Engineer: The target is a bacterial DUF1874 domain-containing protein, with this sequence: MKLGLLNTSICTACGTFKLEDLTIEEAKKIAKENKNNLLSAIGHDSTAEIMSEILEVPVEVNRIQFVQEAGQAALVFKILGRPKEGQILDKKAVEEIGYKFQLLGRLD

The binder is a nanobody, and its starting sequence is: DVQLVESGGGLVQAGGSLRLSCAASGFTISDYHMYWGRQAPGKGREWVSGIDSILGKPAYASSVKGRFTISRDNAKNTLYLQMNNLKPEDTALYYCARSERWIPNSAFSYWGQGTQVTVSS

The predicted pose of the binder on its target:
């Protein structure tokens, strides 16, 4: 079962979900343990590049409609604000705005 | 002093049934996400089935849904896997795990040593 990579914490199916905050170190560990078993639903090149730098694993751009399966987990990248008008979205900008990772588990 | 001890594996013909048990000690199984995983020779670990610590609801991988049933007996602190209509591709080392987070095959899991299931054609 693949680990989903998302940029939003959304329930994609009817079910019971658990959303938990992660430290950056926990997110890195999860991503590295699953580096050969990732299913990216990250649709923007800049987001995928930033996640790759932070997680220290390759994150692919994949414009798919993600539907989370029962038992499946997803790693969620969340930017905690909006970029300023004209701001280039890179790792430095994301660090200034603030970000976190979350684990979204589908229990049933 | 956390321990998970799997049992009930063996050799069975295709179409047969086995019941696996996982006796837990050093913790209460209802406080954790509990699951069964398996590993076939030359393959990666595969999550098979789990029961969450919040609702106590079972979940199954698509490859086993309708054939396998996970359950637990909280009074005996034991997790079970009833395996019916076994196929040669179910041949694997089966292990139970407790987990702090709902993520299959993660570093947050504590695993038992496993019990071998071999399904002959």
């Amino acid at each position: 079962m693949k680990l989903g990579l998302l940029n939003t914490s959304i329930c994609t199916a009817c079910g019971t979900f658990k959303l938990e905050d992660l430290t950056i170190e926990e997110a890195k560990k999860i991503a590295k343990e699953n580096k050969n078993n990732l299913l990216s639903a990250i649709g923007h090149d800049s987001t995928a590049e930033i996640m790759s730098e932070i997680l220290e694993v390759p994150v692919e751009v994949n414009r798919i409609q993600f539907v989370q399966e029962a038992g499946q987990a997803a790693l969620v990248f969340k930017i905690l604000g909006r970029p300023k008008e004209g701001q280039i979205l890179d790792k430095k900008a994301v660090e200034e705005i603030g970000y976190k990772f979350q684990l979204l588990g589908r229990l049933d | 002093d956390v321990q998970l001890v799997e049992s009930g594996g063996g050799l069975v013909q295709a179409g047969g049934s086995l019941r696996l048990s996982c006796a837990a000690s050093g913790f209460t199984i209802s406080d954790y996400h509990m699951y069964w995983g398996r590993q076939a020779p030359g393959k990666g670990r595969e999550w098979v089935s789990g029961i969450d610590s919040i609702l106590g609801k079972p979940a199954y991988a698509s490859s086993v849904k309708g054939r396998f049933t996970i359950s637990r007996d909280n009074a005996k602190n034991t997790l079970y896997l009833q395996m019916n209509n076994l196929k040669p591709e179910d041949t694997a080392l089966y292990y139970c795990a407790r987990s702090e987070r709902w993520i299959p095959n993660s570093a947050f899991s504590y695993w038992g040593q496993g019990t071998q299931v071999t399904v002959s054609s």

Where do they meet?

Analyst: Every structure and outcome here is a computed prediction, not a laboratory measurement. Numbering runs sequentially along each chain and follows no antibody scheme.

The site spans target strands carrying Lys18, Glu20, Gly71, Ala73, Leu103, Gly105 and Arg106, a helical stretch with Glu26, Ile30 and Glu33, and loop residues including Thr16, Leu107 and Asp108. The binder's CDR3 lies across the strands and helix, while its CDR2 meets Lys18 and those loop residues. From the framework, Trp47 rests on target Met1 and Gly71.

Engineer: What is the expected affinity change for the binder's Trp102 to Gln variant, in CDR3?

Analyst: A decrease. Trp102 lies against target Gly71, Gly105 and Leu107 and hydrogen bonds to the backbone of Gly71 and Arg106. With glutamine, no reliable binding pose emerges. Glycines leave room for a broad ring to approach the backbone, and glutamine probably cannot cover that surface. The starting sequence remains the working design.

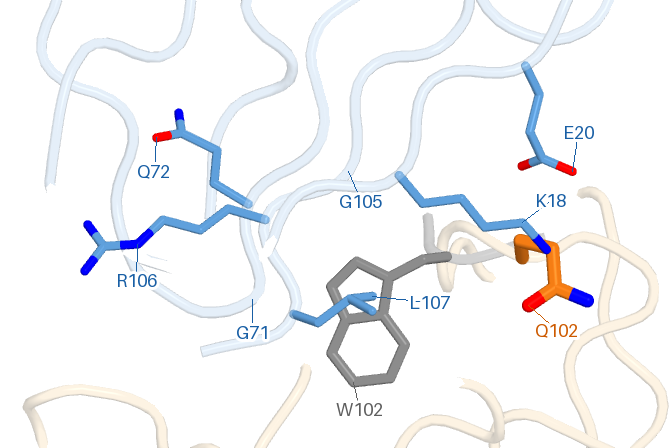
Trp102 to Gln is laid onto the earlier pose, with the old side chain gray, the new one orange, and target Lys18, Glu20, Gly71, Gln72, Gly105, Arg106 and Leu107 blue. These views use one predicted model apiece and draw its polar contacts as dashes; the description keeps to bonds found in a majority of the models.

Engineer: Is the binder predicted to bind better with Trp102 to Leu?

Analyst: No, worse. The binder can no longer be placed with confidence. Leucine is hydrophobic, but it has neither the flat face that tryptophan lays on the target glycines nor a side-chain hydrogen bond donor. Hydrophobicity alone seems insufficient.

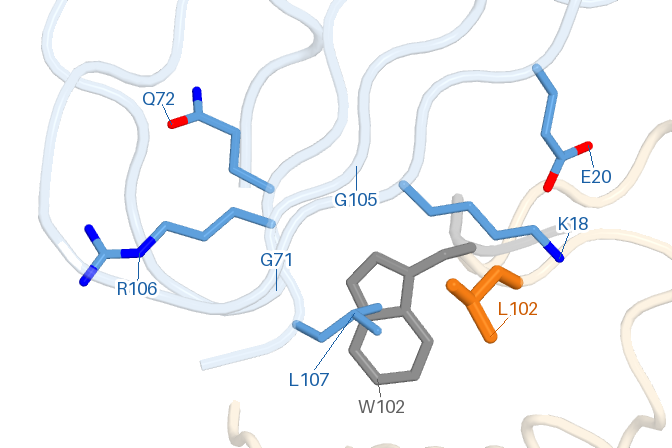
Trp102 to Leu is shown with target Lys18, Glu20, Gly71, Gly105, Arg106 and Leu107.

Engineer: Give me a call on Trp102 to Tyr: keep, cut, or indifferent?

Analyst: Cut; predicted binding worsens. Tyrosine offers an aromatic ring and a donor, yet the pose is uncertain. Its ring is smaller and its donor sits elsewhere, so it may be unable to match tryptophan's packing and backbone bonding together.

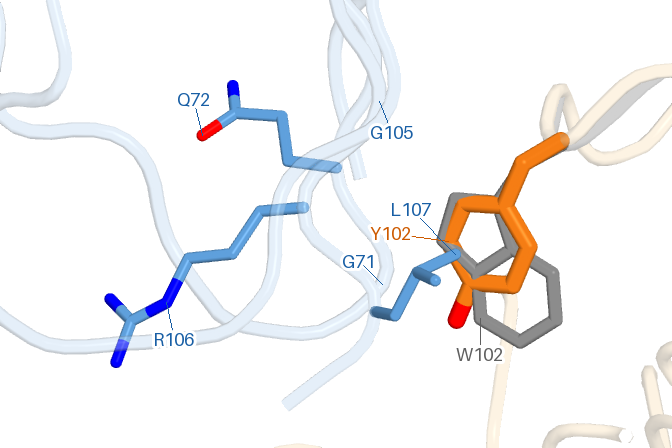
Trp102 to Tyr appears beside target Gly71, Gln72, Gly105, Arg106 and Leu107.

Engineer: What affinity change is expected from Ile103 to Val, next door in CDR3?

Analyst: None to speak of. Ile103 sits on a hydrophobic patch formed by target Ile30, Ala73 and Leu103. Valine, a carbon shorter, keeps Ala73 and Leu103 but loses Ile30. Elsewhere, binder Pro104 gains a backbone hydrogen bond to target Asn34 and binder Leu55 reaches target Asp108, while binder Trp47 leaves target Gly71. These shifts may balance out. The working design keeps isoleucine.

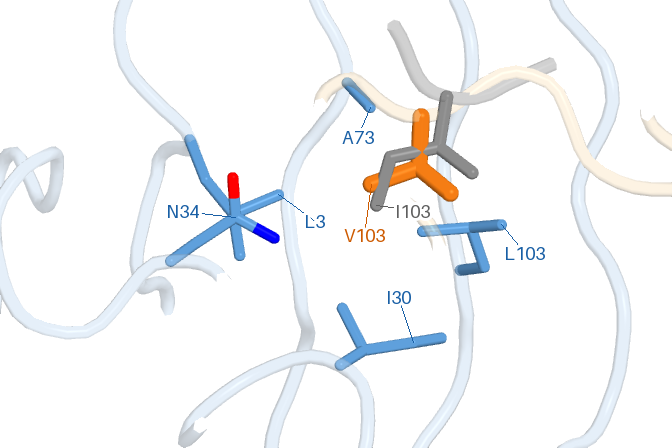
Ile103 to Val is shown among target Leu3, Ile30, Asn34, Ala73 and Leu103.

Engineer: Does the binder do better with Asp52 to Met plus Ala107 to Asn?

Analyst: No, predicted binding is worse. Asp52 in CDR2 rests against target Leu107. Ala107 in CDR3 touches target Glu33 and hydrogen bonds to it through its own backbone. The variant has no dependable pose. Either larger side chain could crowd its surroundings, but the substitutions come together, so neither can be singled out.

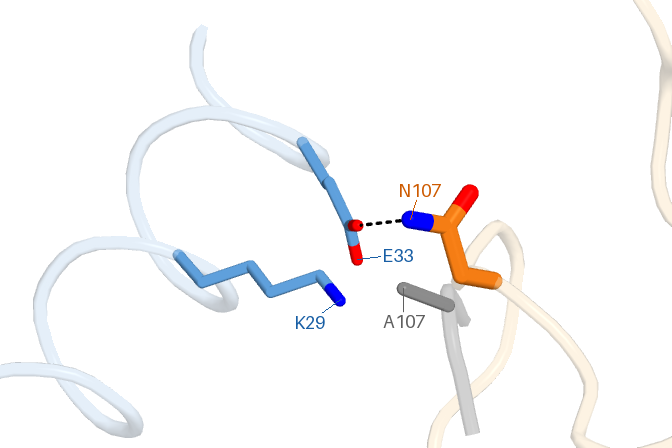
Ala107 to Asn is shown with target Lys29 and Glu33.

Engineer: Keep, cut, or indifferent on Trp102 to Ser?

Analyst: Cut; modelled binding weakens. Serine removes nearly all the bulk that covers target Gly71, Gly105 and Leu107, and the binder's placement becomes doubtful. A short hydroxyl side chain presumably cannot span that surface.

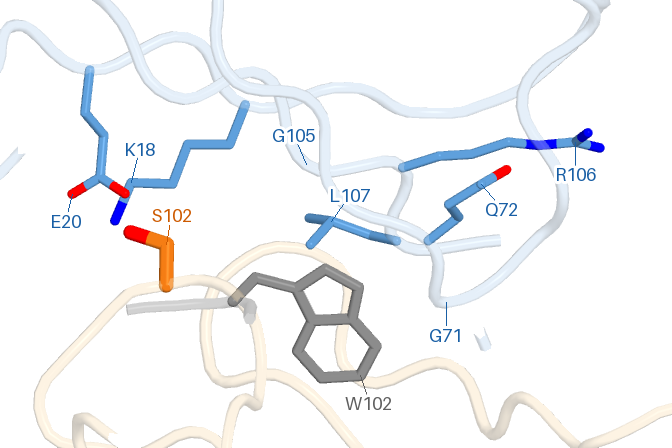
Trp102 to Ser is overlaid on the earlier pose, near target Gly71, Gln72, Gly105, Arg106 and Leu107.

Engineer: What is the expected affinity change for Arg101 to Tyr, also in CDR3?

Analyst: A decrease. Arg101 forms salt bridges with target Glu20 on a strand and Glu26 on the helix, and leans on target Leu22 and Leu103. A positive tip on a long hydrocarbon stem suits that mix of acids and leucines. Tyrosine gives no trustworthy pose, plausibly because it lacks the charge.

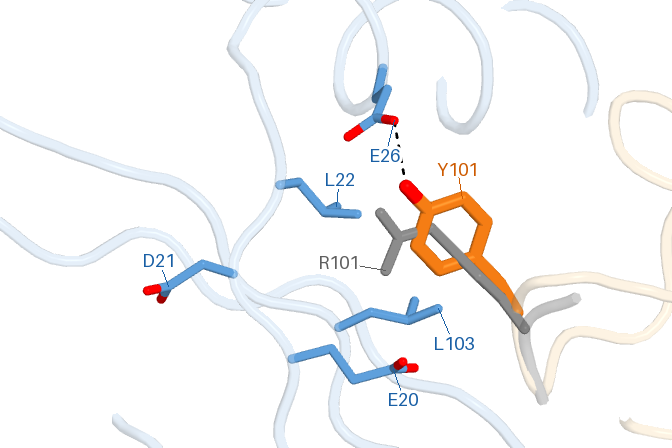
Arg101 to Tyr is shown with target Glu20, Asp21, Leu22, Glu26 and Leu103.

Engineer: Is binding predicted to be better with Ala107 to Lys?

Analyst: No, worse. Lysine might seem a natural partner for target Glu33, but the prediction fails to settle on a pose. Alanine's hydrogen bond to Glu33 comes from its backbone, which may require a close approach that a long side chain obstructs. Repulsion from nearby target Lys29 is also possible.

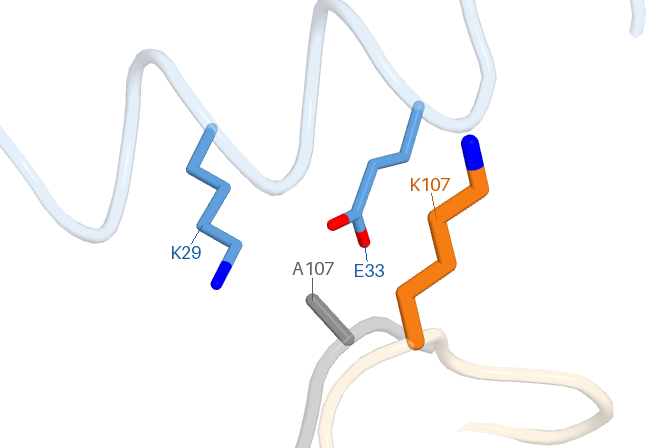
Ala107 to Lys appears beside target Lys29 and Glu33.

Engineer: Give me a call on Asp52 to Glu with Ile54 to Leu, both in CDR2.

Analyst: Indifferent; predicted binding is flat. The longer Glu52 still touches target Leu107 and adds a salt bridge to target Lys18. However, Ile54's packing on that lysine is gone, Leu54 finds no lasting contact, and binder Leu55 comes off target Thr16. The new charge pair may only repay the lost packing. Neither substitution is carried forward.

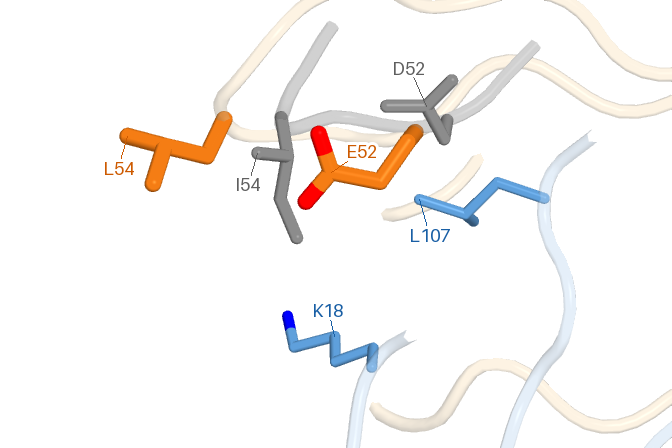
Asp52 to Glu and Ile54 to Leu are shown with target Lys18 and Leu107.

Engineer: How is affinity expected to change with Arg101 to Phe?

Analyst: It decreases. Phenylalanine could in principle suit target Leu22 and Leu103, but it cannot replace the salt bridges to Glu20 and Glu26, and the pose is unreliable. As with tyrosine, a neutral ring appears a poor match for this acidic spot.

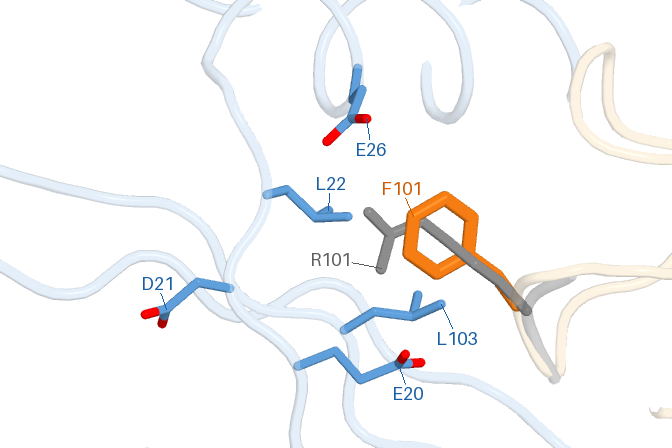
Arg101 to Phe appears among target Glu20, Asp21, Leu22, Glu26 and Leu103.

Engineer: Does the binder bind better in the prediction with His33 to Tyr, in CDR1?

Analyst: No, about the same. His33 only grazes target Lys18, and tyrosine makes no consistent target contact, although binder Trp47 picks up target Ala70. There seems to be little at stake in this exchange, and the working design is unchanged.

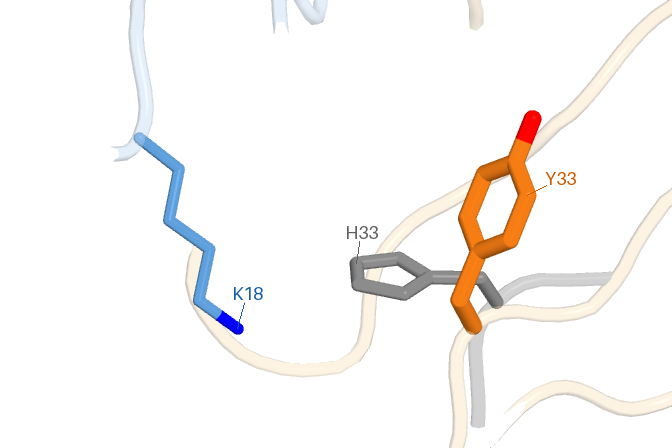
His33 to Tyr is shown with target Lys18.

Engineer: Keep, cut, or indifferent on Asp52 to Glu alone?

Analyst: Indifferent; computed binding is level, so aspartate stays. Glu52 again holds target Leu107 and bridges to Lys18, and binder Lys57 gains contact with target Thr16. Yet binder Ile54 loses Lys18 and binder Leu55 loses Thr16. Those losses occur without leucine at 54, which suggests that the glutamate itself trades packing for a salt bridge.

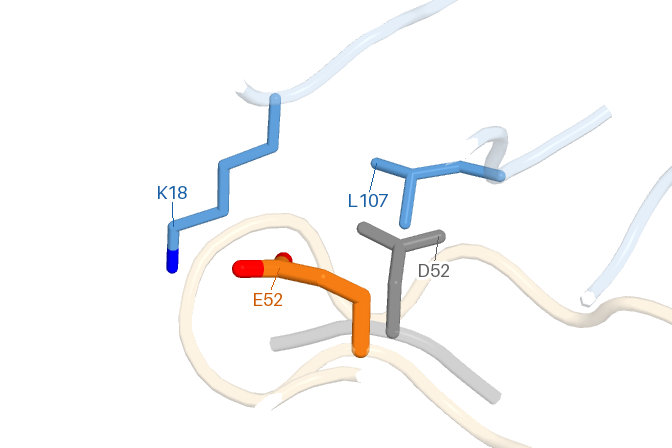
Asp52 to Glu appears beside target Lys18 and Leu107.

Engineer: What is the expected affinity change for the Trp102 to His variant?

Analyst: A decrease. Histidine resembles the smaller ring of tryptophan and can donate a hydrogen bond, but it yields no convincing pose. Taken with glutamine, leucine, tyrosine and serine, this suggests that the surface at target Gly71 and Gly105 needs the size and shape of the whole indole.

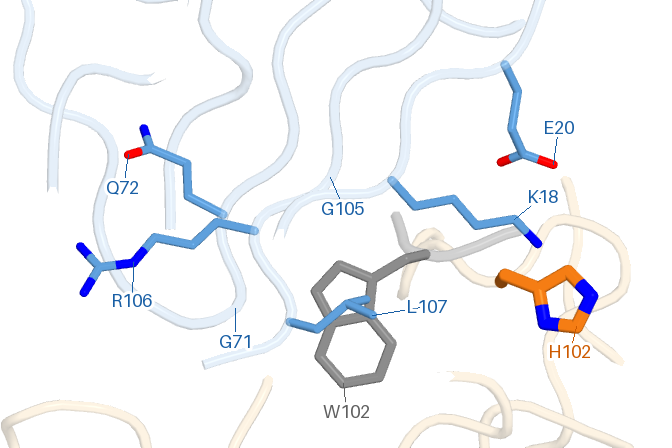
Trp102 to His is laid onto the earlier pose, with target Gly71, Gln72, Gly105, Arg106 and Leu107.

Engineer: Is the binder predicted to bind better with His33 to Tyr and Ile54 to Glu together?

Analyst: Yes, better, and this variant becomes the working design. Tyr33 now lies against target Lys18 and hydrogen bonds to it. Glu54 only brushes that lysine, where isoleucine packs against it. Binder Trp47 gains target Ala70, and binder Leu55 loses target Thr16.

Tyrosine alone makes no real difference, so the gain appears to need Glu54, by itself or in combination. A negative charge near Lys18 could be favorable even without a steady salt bridge.

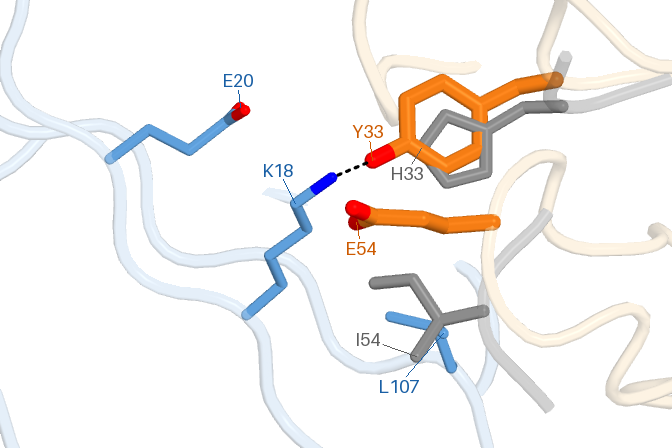
His33 to Tyr and Ile54 to Glu are shown with target Lys18, Glu20 and Leu107.

Engineer: Give me a call on Arg101 to Ala in that working design.

Analyst: Cut; predicted binding is far worse. Here arginine bridges target Glu20 and Glu26 and rests on Leu103. Alanine gives up both the charge and the long stem, leaving no credible pose. That double loss may explain the large drop, though the aromatic replacements are judged against a different working design.

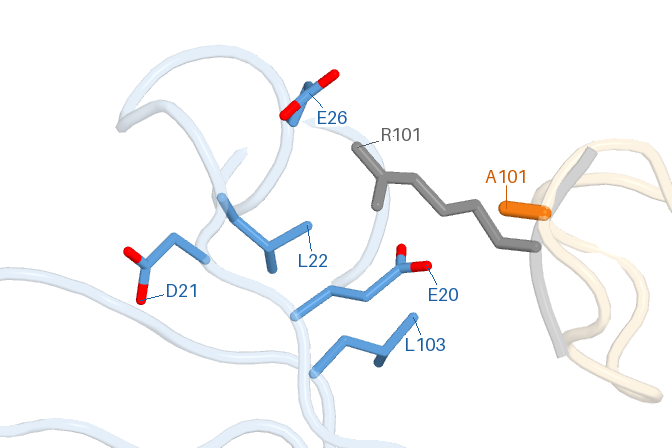
Arg101 to Ala is shown with target Glu20, Asp21, Leu22, Glu26 and Leu103.

Engineer: What affinity change is expected from Pro58 to Lys, in CDR2?

Analyst: A large increase, and the substitution joins the working design. Pro58 has only a glancing contact with target Asp108, and lysine merely skims Leu107 and Asp108, so its own contacts hardly explain the size of the gain. Its neighbors do change: binder Lys57 now packs against target Leu107, and binder Ala59 meets target Ala70 as Trp47 leaves it.

Removing proline's backbone constraint may let this segment settle against the target, and a positive charge near Asp108 may help. This variant cannot separate those effects.

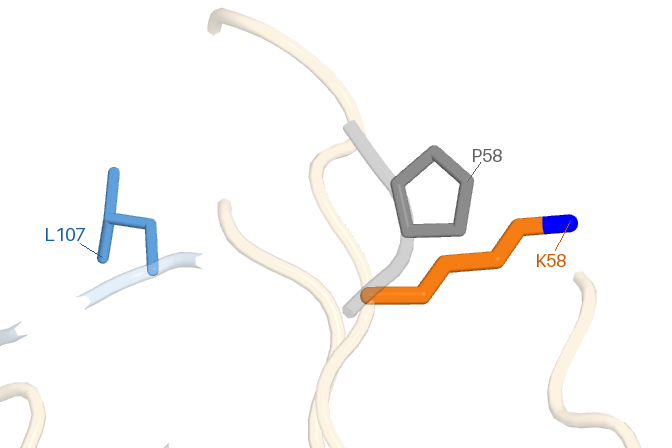
Pro58 to Lys appears beside target Leu107.

Engineer: Does the binder bind better with Tyr33 to His, restoring the starting residue?

Analyst: Yes, it is predicted to bind better, and histidine is carried forward. Tyrosine's hydrogen bond and packing with target Lys18 give way to a faint touch, so the contacts do not explain the improvement. With Glu54 and Lys58 present, tyrosine is evidently unnecessary. That points toward Glu54 in the earlier pair, although no variant tests Ile54 to Glu alone.

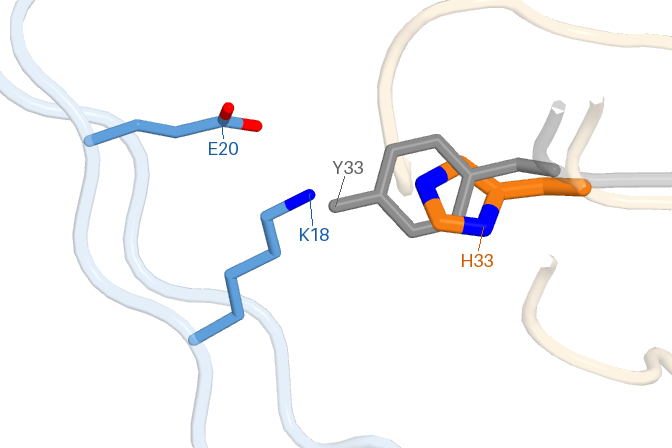
Tyr33 to His is shown with target Lys18 and Glu20.

Engineer: Which design ranks best overall?

Analyst: The one carrying Ile54 to Glu and Pro58 to Lys, with histidine back at 33. Its predicted binding is far better than that of the starting design, and its interface is modelled with confidence. Its sequence is: DVQLVESGGGLVQAGGSLRLSCAASGFTISDYHMYWGRQAPGKGREWVSGIDSELGKKAYASSVKGRFTISRDNAKNTLYLQMNNLKPEDTALYYCARSERWIPNSAFSYWGQGTQVTVSS

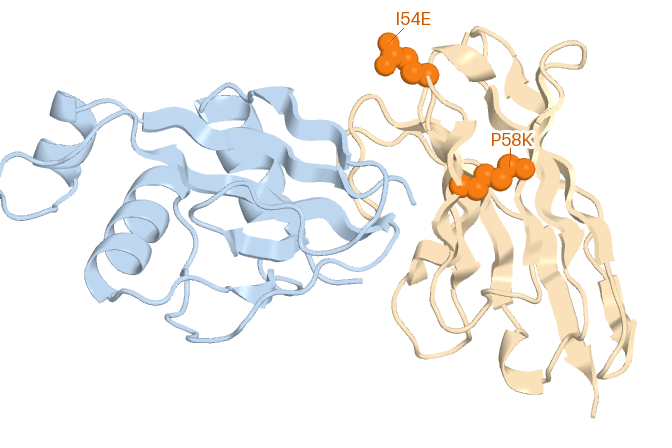
The whole final complex shows the target in pale blue and the binder in pale orange, with the side chains from Ile54 to Glu and Pro58 to Lys as orange spheres.

Engineer: What does this target want from a binder?

Analyst: The predictions favor a CDR3 anchored by Arg101 and Trp102. Position 101 suits a long, positive side chain that reaches target Glu20 and Glu26. Position 102 suits an indole lying over target Gly71 and Gly105, with hydrogen bonding to the target backbone. Beside them, either isoleucine or valine at 103 covers target Leu103, a small Ala107 brings its backbone to target Glu33, and Phe108 rests on target Lys29 and Ile30.

In CDR2, they favor lysine over proline at 58 and, less certainly, glutamate at 54 near target Lys18. Binder Asp52 and Lys57 meet target Leu107, with Lys57 also bridging to Asp108. Binder Ala59 touches target Ala70, and framework Trp47 covers target Met1 and Gly71. In this setting, histidine is preferred to tyrosine at 33.

They disfavor shrinking Trp102, neutralizing Arg101, placing lysine at 107, and combining Met52 with Asn107. They also caution against judging a substitution by one added bond, since neither the Glu52 salt bridge nor the Tyr33 hydrogen bond to target Lys18 ensures better predicted binding.